Fitting a minibinder to a galectin

The starting design is a 73-residue minibinder that lays its beta strands and nearby loops against a sheet of its target, a galectin.

Target sequence: MAGSSVVLHKSPLPEGVRVGNVMRIRGVVPDNAGRFFVNLLCSEGPEAEYALHFNPRLDRSEVVFNTMEQGRWGREERGQGIPFQRGQPFDVLIITTEDGFKAVVGDSEYYHFRHRIPPANVRLLEVGGDLQLDSVKVF

Starting binder sequence: EFSSGGTLTIRSYEILFESERHGIAILRAVDEDNERYLIRITRRRDTMRVEAYNEGDDDDLELVLRVTFRRVQ

This is the structural model for those sequences.
């Protein structure tokens, strides 16, 4: 089972995110991967709330989306299928829309996670877990 | 003054996100040399901004074009 808590990259987002902002993550899923994550956090530190927890789980063939508020996970949402494969490269866009975060994997929309926490409250992008990380860009 | 280095001829594109309400579109496009780009179009009442980011083989996402068009009154 993967060491899913390891943070590989942090990007400050001092003005939050707004409609039309895009976060692009590229990498390779290791042959023995358990799971990895992309988090949008409202602050740094142990009490930080998550506006988005995007969590591909190769070990369960599912992708989980959630928030964390006041130290507690919210209701888990799941997309259809898993558009990631062990040993393969991937390209993820997380597009901020008026209603949520749209996850595009490769060239296909995968899931639209509706906002629970205002995207303007986001201050940090974290990427980590079981992946070989090639690049993280925000624009 | 700076436009001579910013010419971009798009051969094909795919819309990844579009909002008429916010005047924003995100596209993935390919130019005549098979280079890939992410493009953000932002439209306001009297302006339109086009920003293109190269998705080259190096996986760098570099801004290669920013143009703003303004309505002439």
């Amino acid at each position: 089972m993967a060491g899913s808590s390891v943070v590989l990259h942090k990007s400050p987002l001092p003005e939050g995110v707004r409609v039309g902002n895009v976060m692009r993550i590229r990498g390779v899923v290791p042959d023995n991967a358990g799971r990895f994550f992309v988090n949008l956090l409202c602050s740094e530190g142990p009490e930080a709330e998550y506006a988005l927890h995007f969590n591909p789980r190769l070990d369960r063939s599912e992708v989980v989306f959630n928030t964390m508020e006041q130290g507690r996970w919210g209701r888990e949402e799941r997309g259809q299928g898993i558009p990631f494969q062990r040993g393969q490269p991937f390209d993820v866009l997380i597009i901020t829309t008026e209603d949520g975060f749209k996850a595009v994997v490769g060239d296909s929309e995968y899931y639209h996670f509706r906002h629970r926490i205002p995207p303007a409250n986001v201050r940090l992008l974290e990427v980590g877990g079981d992946l070989q990380l090639d690049s993280v860009k925000v624009f | 003054e700076f436009s001579s280095g910013g010419t971009l001829t798009i051969r094909s594109y795919e819309i990844l996100f579009e909002s008429e309400r916010h005047g924003i579109a995100i596209l993935r496009a390919v130019d005549e040399d098979n280079e890939r780009y992410l493009i953000r179009i932002t439209r306001r009442r009297d302006t339109m901004r086009v920003e293109a980011y190269n998705e080259g083989d190096d996986d760098d996402l570099e801004l290669v074009l920013r143009v703003t068009f303004r309505r002439v009154q």

All structures and outcomes here are computed rather than measured, with each effect judged by how the predicted interface scores.

The binder's Phe17, Ile24 and Ile26 cover a largely nonpolar patch formed by target Val19, Gly20, Val22, Ile95 and Thr97. Binder Leu38, Arg40, Tyr53 and Leu61 gather around the target's last residue, Phe139. Charged groups meet too: binder Glu14, Arg28 and Arg36 lie near target Asp107, and an acidic binder loop faces target Arg24 and Arg26. Each trial makes replacements in the best design so far.

1. Problem: What does E14R do in the binder's first strand? Solution: Predicted affinity rises, and the replacement is kept. Glu14 puts a negative charge near target Asp107, while Arg14 only grazes that residue. Relief of repulsion is therefore a likelier explanation than a strong new bond. Elsewhere, binder Asp60 comes to rest against target Lys137.

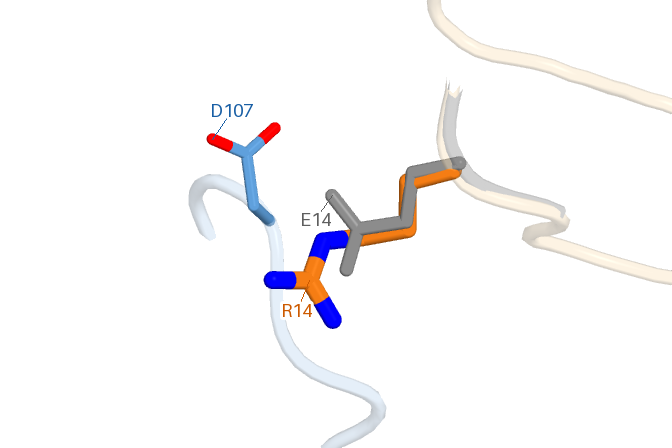
E14R beside target Asp107, with the old side chain gray, the new one orange and the target blue. Dashes in these pictures mark polar contacts in a single prediction; some don't hold up in repeat predictions, and the text doesn't count them.

2. Problem: How does the design respond to F17W, also in the first strand? Solution: The score is essentially unchanged, so Phe17 stays. Both aromatic side chains lie against target Val19, Ile95 and Thr97, and tryptophan also reaches target Lys102. Binder Asp60 loses its contact with target Lys137. The patch seems to have room for a larger ring without rewarding it.

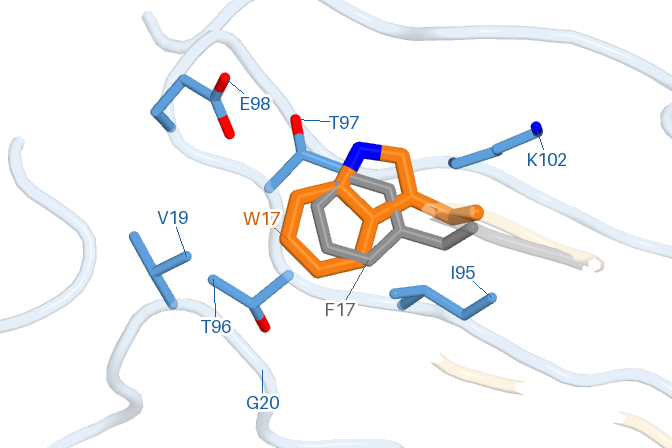
F17W with target Val19, Ile95, Thr97 and Lys102.

3. Problem: What follows from R14K/F17L/R21K? Solution: The variant is disfavored by the calculation and is dropped. Leu17 still touches target Ile95 and Thr97 but no longer reaches Val19. Binder Lys14 hydrogen bonds to the backbone of target Asp107, while position 21 gives up a faint contact with target Glu98. Binder Ile26 also parts from target Ile95, and binder Arg28 loses a salt bridge to target Asp91. Thinner coverage of the nonpolar patch is a plausible cause, though the replacements cannot be separated.

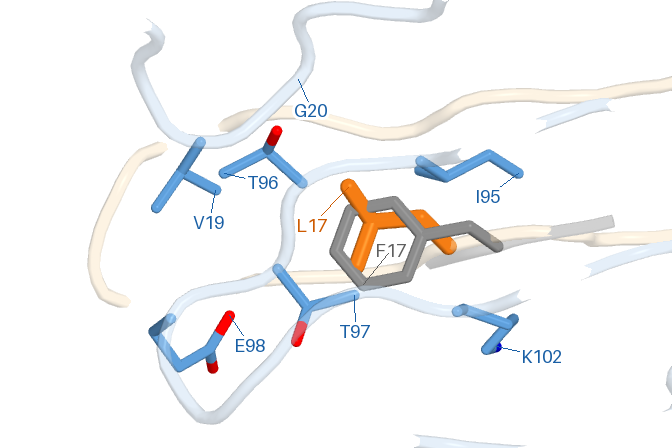
F17L with target Val19, Ile95 and Thr97.

4. Problem: How does T9D/I24V/D59N fare? Solution: It is superior by the score and becomes the best design so far. In the second strand, Val24 meets target Val19 and Gly20 just as isoleucine does. Binder position 9 has no lasting target contact in either form, and Asn59 brushes target Arg26 as well as Arg24. Binder Arg28 is no longer close to target Arg26, which may ease repulsion, but these small differences do not clearly explain the gain.

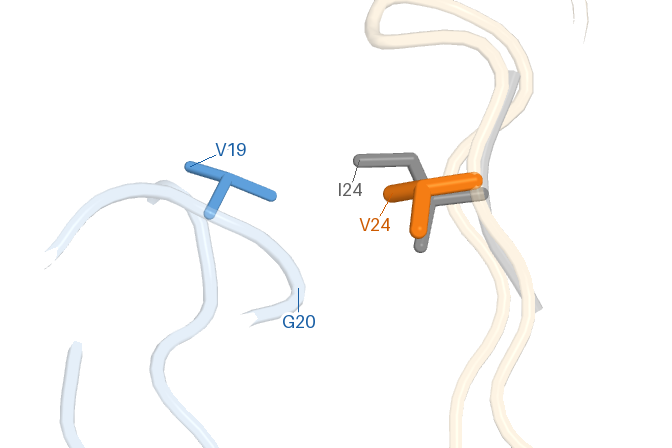
I24V beside target Val19 and Gly20.

5. Problem: What is the effect of F17V/R40N/N59W? Solution: Predicted affinity falls sharply, and the set is discarded. Val17 touches target Ile95 and Lys102 but leaves Val19 and Thr97. In the third strand, Arg40 leans on target Phe139 and hydrogen bonds to the backbones of target Gly20 and Phe139, whereas the shorter Asn40 hardly reaches either. Trp59 only skims target Arg26. Weakening two separate attachment points probably accounts for the size of the drop.

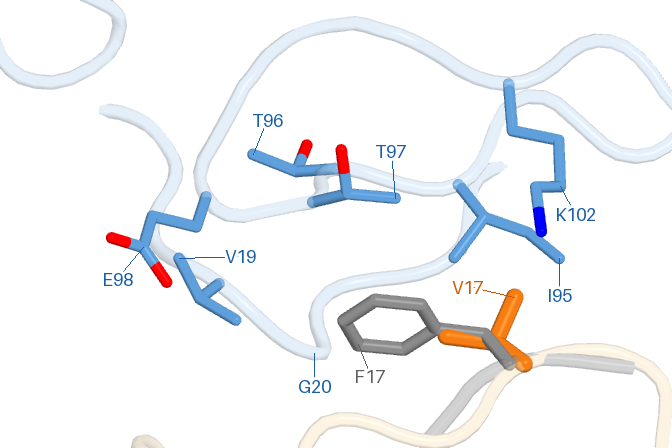
F17V with target Val19, Ile95, Thr97 and Lys102.

6. Problem: What happens with F17D alone? Solution: The calculation strongly disfavors it, and Phe17 remains. Asp17 loses the ring's contacts with target Val19, Ile95 and Thr97, touching only Lys102, and the whole binder shifts. Hydrogen bonds from binder Leu16 to target Lys102 and from binder Ser19 to target Glu98 disappear. This single replacement shows that position 17 matters, presumably because a small, charged side chain is costly to bury and cannot cover a nonpolar surface.

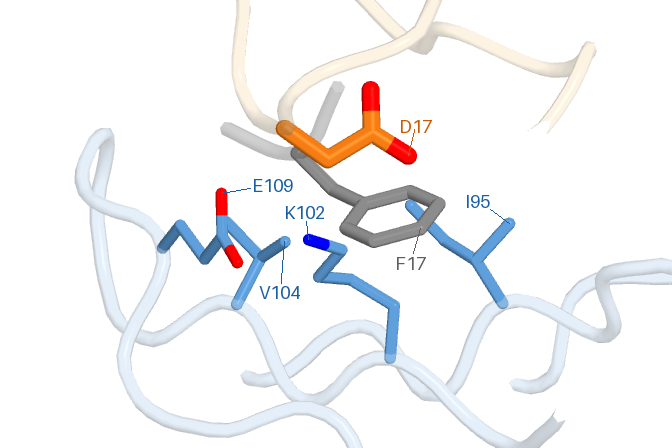
F17D near target Ile95, Lys102, Val104 and Glu109, with the old binder overlaid on the new pose.

7. Problem: Where does I26E/R36A/R40L lead? Solution: This variant is expected to be a much weaker binder and is set aside. It cannot be placed reliably on the target, so its new contacts are unknown. In the best design so far, Ile26 rests on target Val22 and Ile95, Arg36 pairs with target Asp107, and Arg40 bonds to the target backbone. Adding charge to the nonpolar patch could hurt, as could removing either arginine.

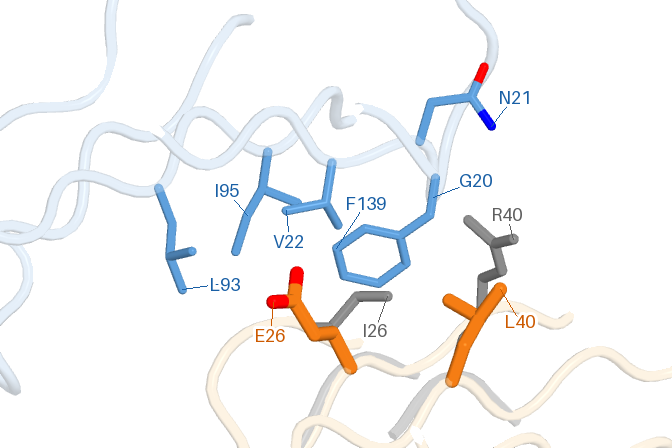
I26E and R40L overlaid on the earlier design's pose, near target Gly20, Val22, Ile95 and Phe139.

8. Problem: What does the loop replacement H22S do? Solution: Predicted affinity holds about level, and His22 is retained. Histidine touches target Val19 and Glu98, while serine keeps only Val19. Binder Val24 also loses target Gly20. Meanwhile, binder Arg21 forms salt bridges with target Glu98 and Asp99, which may offset those losses.

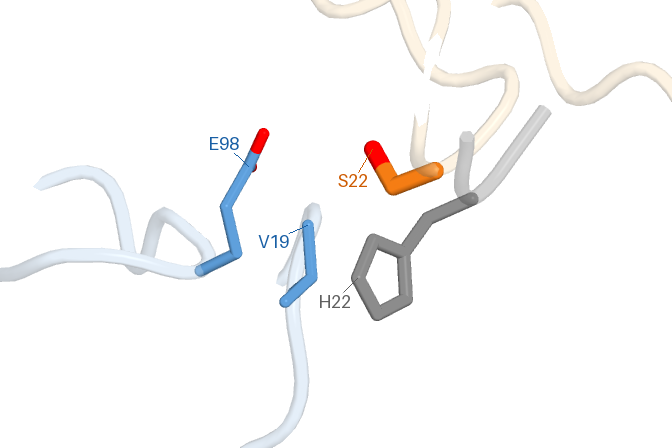
H22S beside target Val19 and Glu98.

9. Problem: How does R40H compare? Solution: It is inferior by the score, so Arg40 stays. Histidine preserves the contact with target Phe139 and the hydrogen bond to the backbone of target Gly20, but loses the bond to the Phe139 backbone. Arginine's long reach and multiple donors seem better suited to bridging both. A hydrogen bond from binder Glu55 to target Arg26 also goes, as does a salt bridge from binder Asp60 to target Lys137.

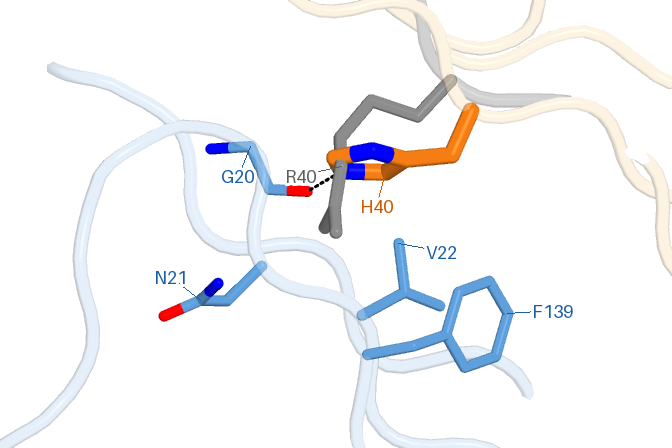
R40H with target Gly20, Asn21, Val22 and Phe139.

10. Problem: What comes of R49L/E62P? Solution: The pair is favored by the calculation and is carried forward. Neither position 49, in the fourth strand, nor position 62, in a loop, has a steady contact with the target before or after. Binder Glu55 loses a backbone hydrogen bond to target Arg26, so the contacts do not explain the result. An effect on the binder's own fold, such as proline stiffening the loop, is possible.

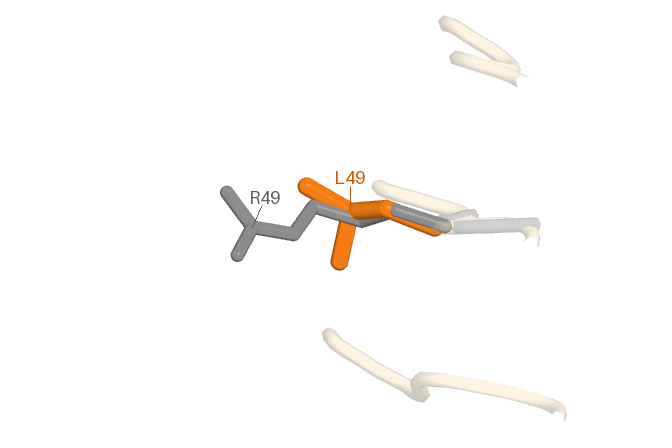
R49L, with no target residue near enough to be drawn.

11. Problem: How does the design respond to F2V/F17D/H22S? Solution: Predicted affinity falls, and none of these is kept. Position 2 makes no lasting target contact either way, and Ser22 still meets target Val19. Asp17 gives up target Val19 and Thr97, but stays against Ile95 and forms a salt bridge with Lys102. That pairing may be why the loss is milder than with F17D alone, although the parent design and accompanying replacements also differ.

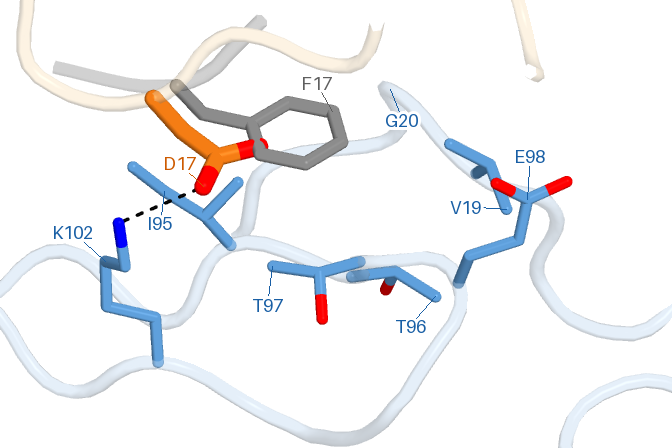
F17D with target Val19, Ile95, Thr97 and Lys102.

12. Problem: What is the effect of F17W/I26T/R36K? Solution: A weaker binder is expected, so the best design so far stands. Trp17 keeps the ring's contacts and adds target Lys102. Thr26 holds target Ile95 but loses Val22, and Lys36 fails to maintain the salt bridge to target Asp107. Binder Val24 also leaves target Val19 and Gly20. Since F17W alone is neutral in an earlier design, suspicion falls on I26T, R36K or both.

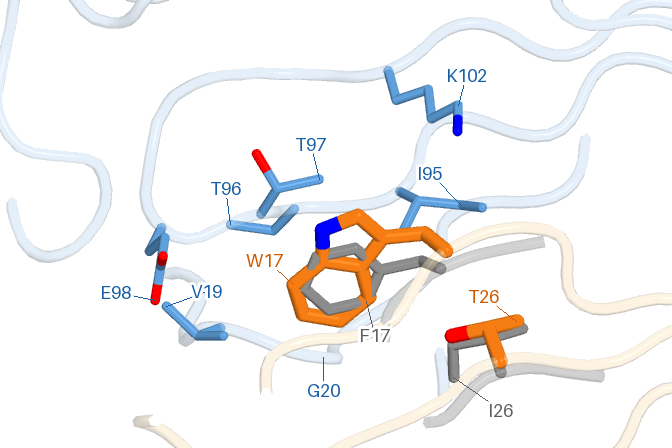
F17W and I26T with target Val19, Gly20, Ile95, Thr97 and Lys102.

13. Problem: What happens with F17T/H22W/I26S? Solution: The result is far inferior by the score and is rejected. No trustworthy arrangement of the complex emerges, leaving only the old contacts to reason from. Binder Phe17 and Ile26 share target Ile95, and binder His22 touches target Val19. Making both hydrophobic side chains small and polar likely strips much of the patch's cover, while the part played by Trp22 is unknown.

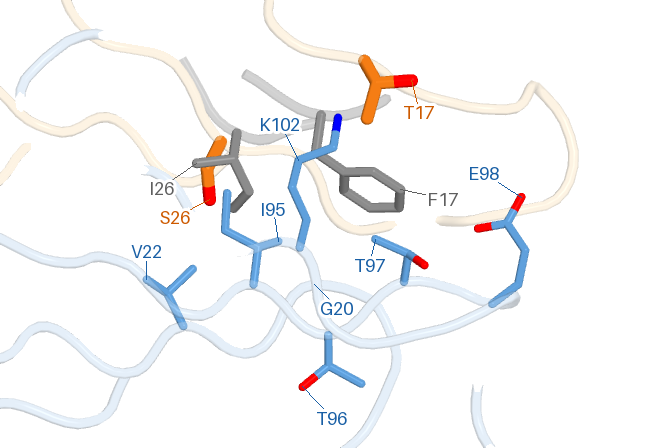
F17T and I26S overlaid on the earlier design's pose, near target Val22, Ile95 and Thr97.

14. Problem: How does L16D/F17T/L61Q fare? Solution: Predicted affinity falls steeply, and the variant is dropped. Its position on the target is again uncertain. Before the change, the Leu16 backbone hydrogen bonds to target Lys102, Phe17 covers the nonpolar patch, and Leu61 lies against target Arg24, Lys137 and Phe139. Polar replacements may undermine both areas of packing, and aspartate tends to suit strands poorly, but no single cause is isolated.

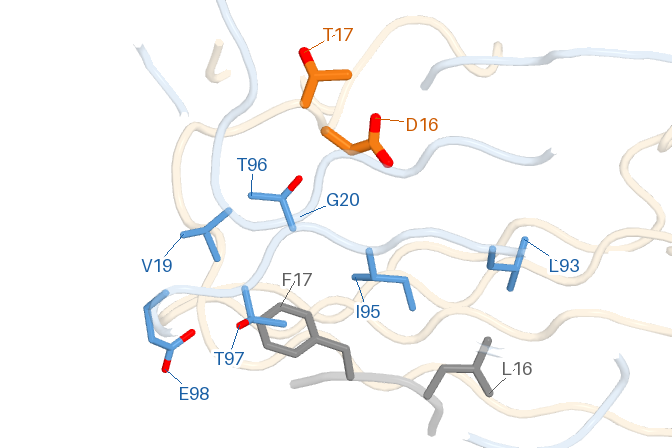
F17T and L16D overlaid on the earlier design's pose, near target Val19, Leu93, Ile95 and Thr97.

15. Problem: What does L61F do on its own? Solution: The calculation disfavors it, and Leu61 stays. Phenylalanine meets the same target residues, Arg24, Lys137 and Phe139. Elsewhere, target Leu93 trades its contact with binder Leu38 for one with binder Arg28, and binder Glu55 regains a backbone hydrogen bond to target Arg26. The bulkier ring may disturb nearby packing, though the contacts give no clear answer.

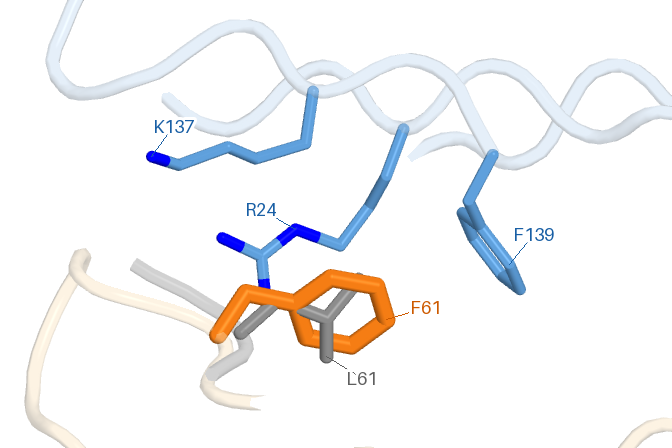
L61F with target Arg24, Lys137 and Phe139.

16. Problem: What follows from the loop replacement D57P? Solution: The calculation shows no real preference, so Asp57 remains. Its glancing contact with target Arg26 vanishes with proline, as does the backbone hydrogen bond from binder Gly56 to that arginine. In exchange, binder Glu55 forms a salt bridge with target Arg26, and the backbone of binder Asn59 bonds to target Arg24. The loop appears to swap interactions of similar value.

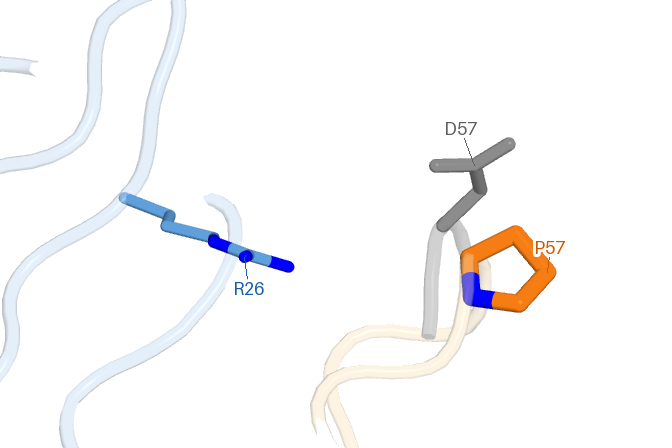
D57P beside target Arg26.

The best design overall carries T9D/E14R/I24V/R49L/D59N/E62P, collected from trials 1, 4 and 10. It is far superior to the start by the score, and its interface is predicted with confidence.

Final binder sequence: EFSSGGTLDIRSYRILFESERHGVAILRAVDEDNERYLIRITRRRDTMLVEAYNEGDDNDLPLVLRVTFRRVQ

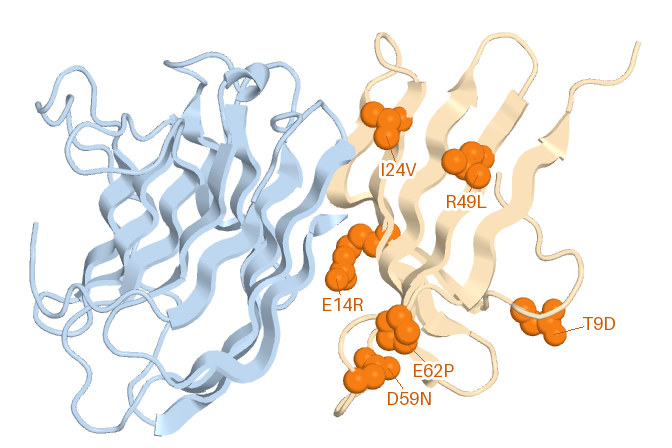
The whole final complex, with the target pale blue, the binder pale orange and side chains that differ from the start as orange spheres.

Against this galectin, the predictions favor broad hydrophobic cover over target Val19, Val22, Ile95 and Thr97. The clearest preference is for an aromatic ring at binder position 17, where phenylalanine and tryptophan do about equally well and every variant with a smaller side chain loses ground. Valine suffices at binder position 24. Isoleucine appears preferable to polar residues at 26, though that evidence comes only from combined replacements.

Around target Phe139, the predictions favor arginine over histidine at binder position 40, where it bridges two parts of the target backbone, and leucine over phenylalanine at 61. Binder Leu38 and Tyr53 complete this cluster but are untested. Near target Asp107, arginine is preferred to glutamate at binder position 14, alongside salt bridges from binder Arg28 and Arg36. Binder loop positions 22 and 57 tolerate the single replacements tried, and positions with no target contact can still matter.

The changes to avoid, by these predictions, are those that put small polar or charged side chains on the nonpolar patch, place an acid beside target Asp107, or shorten the reach of binder Arg40.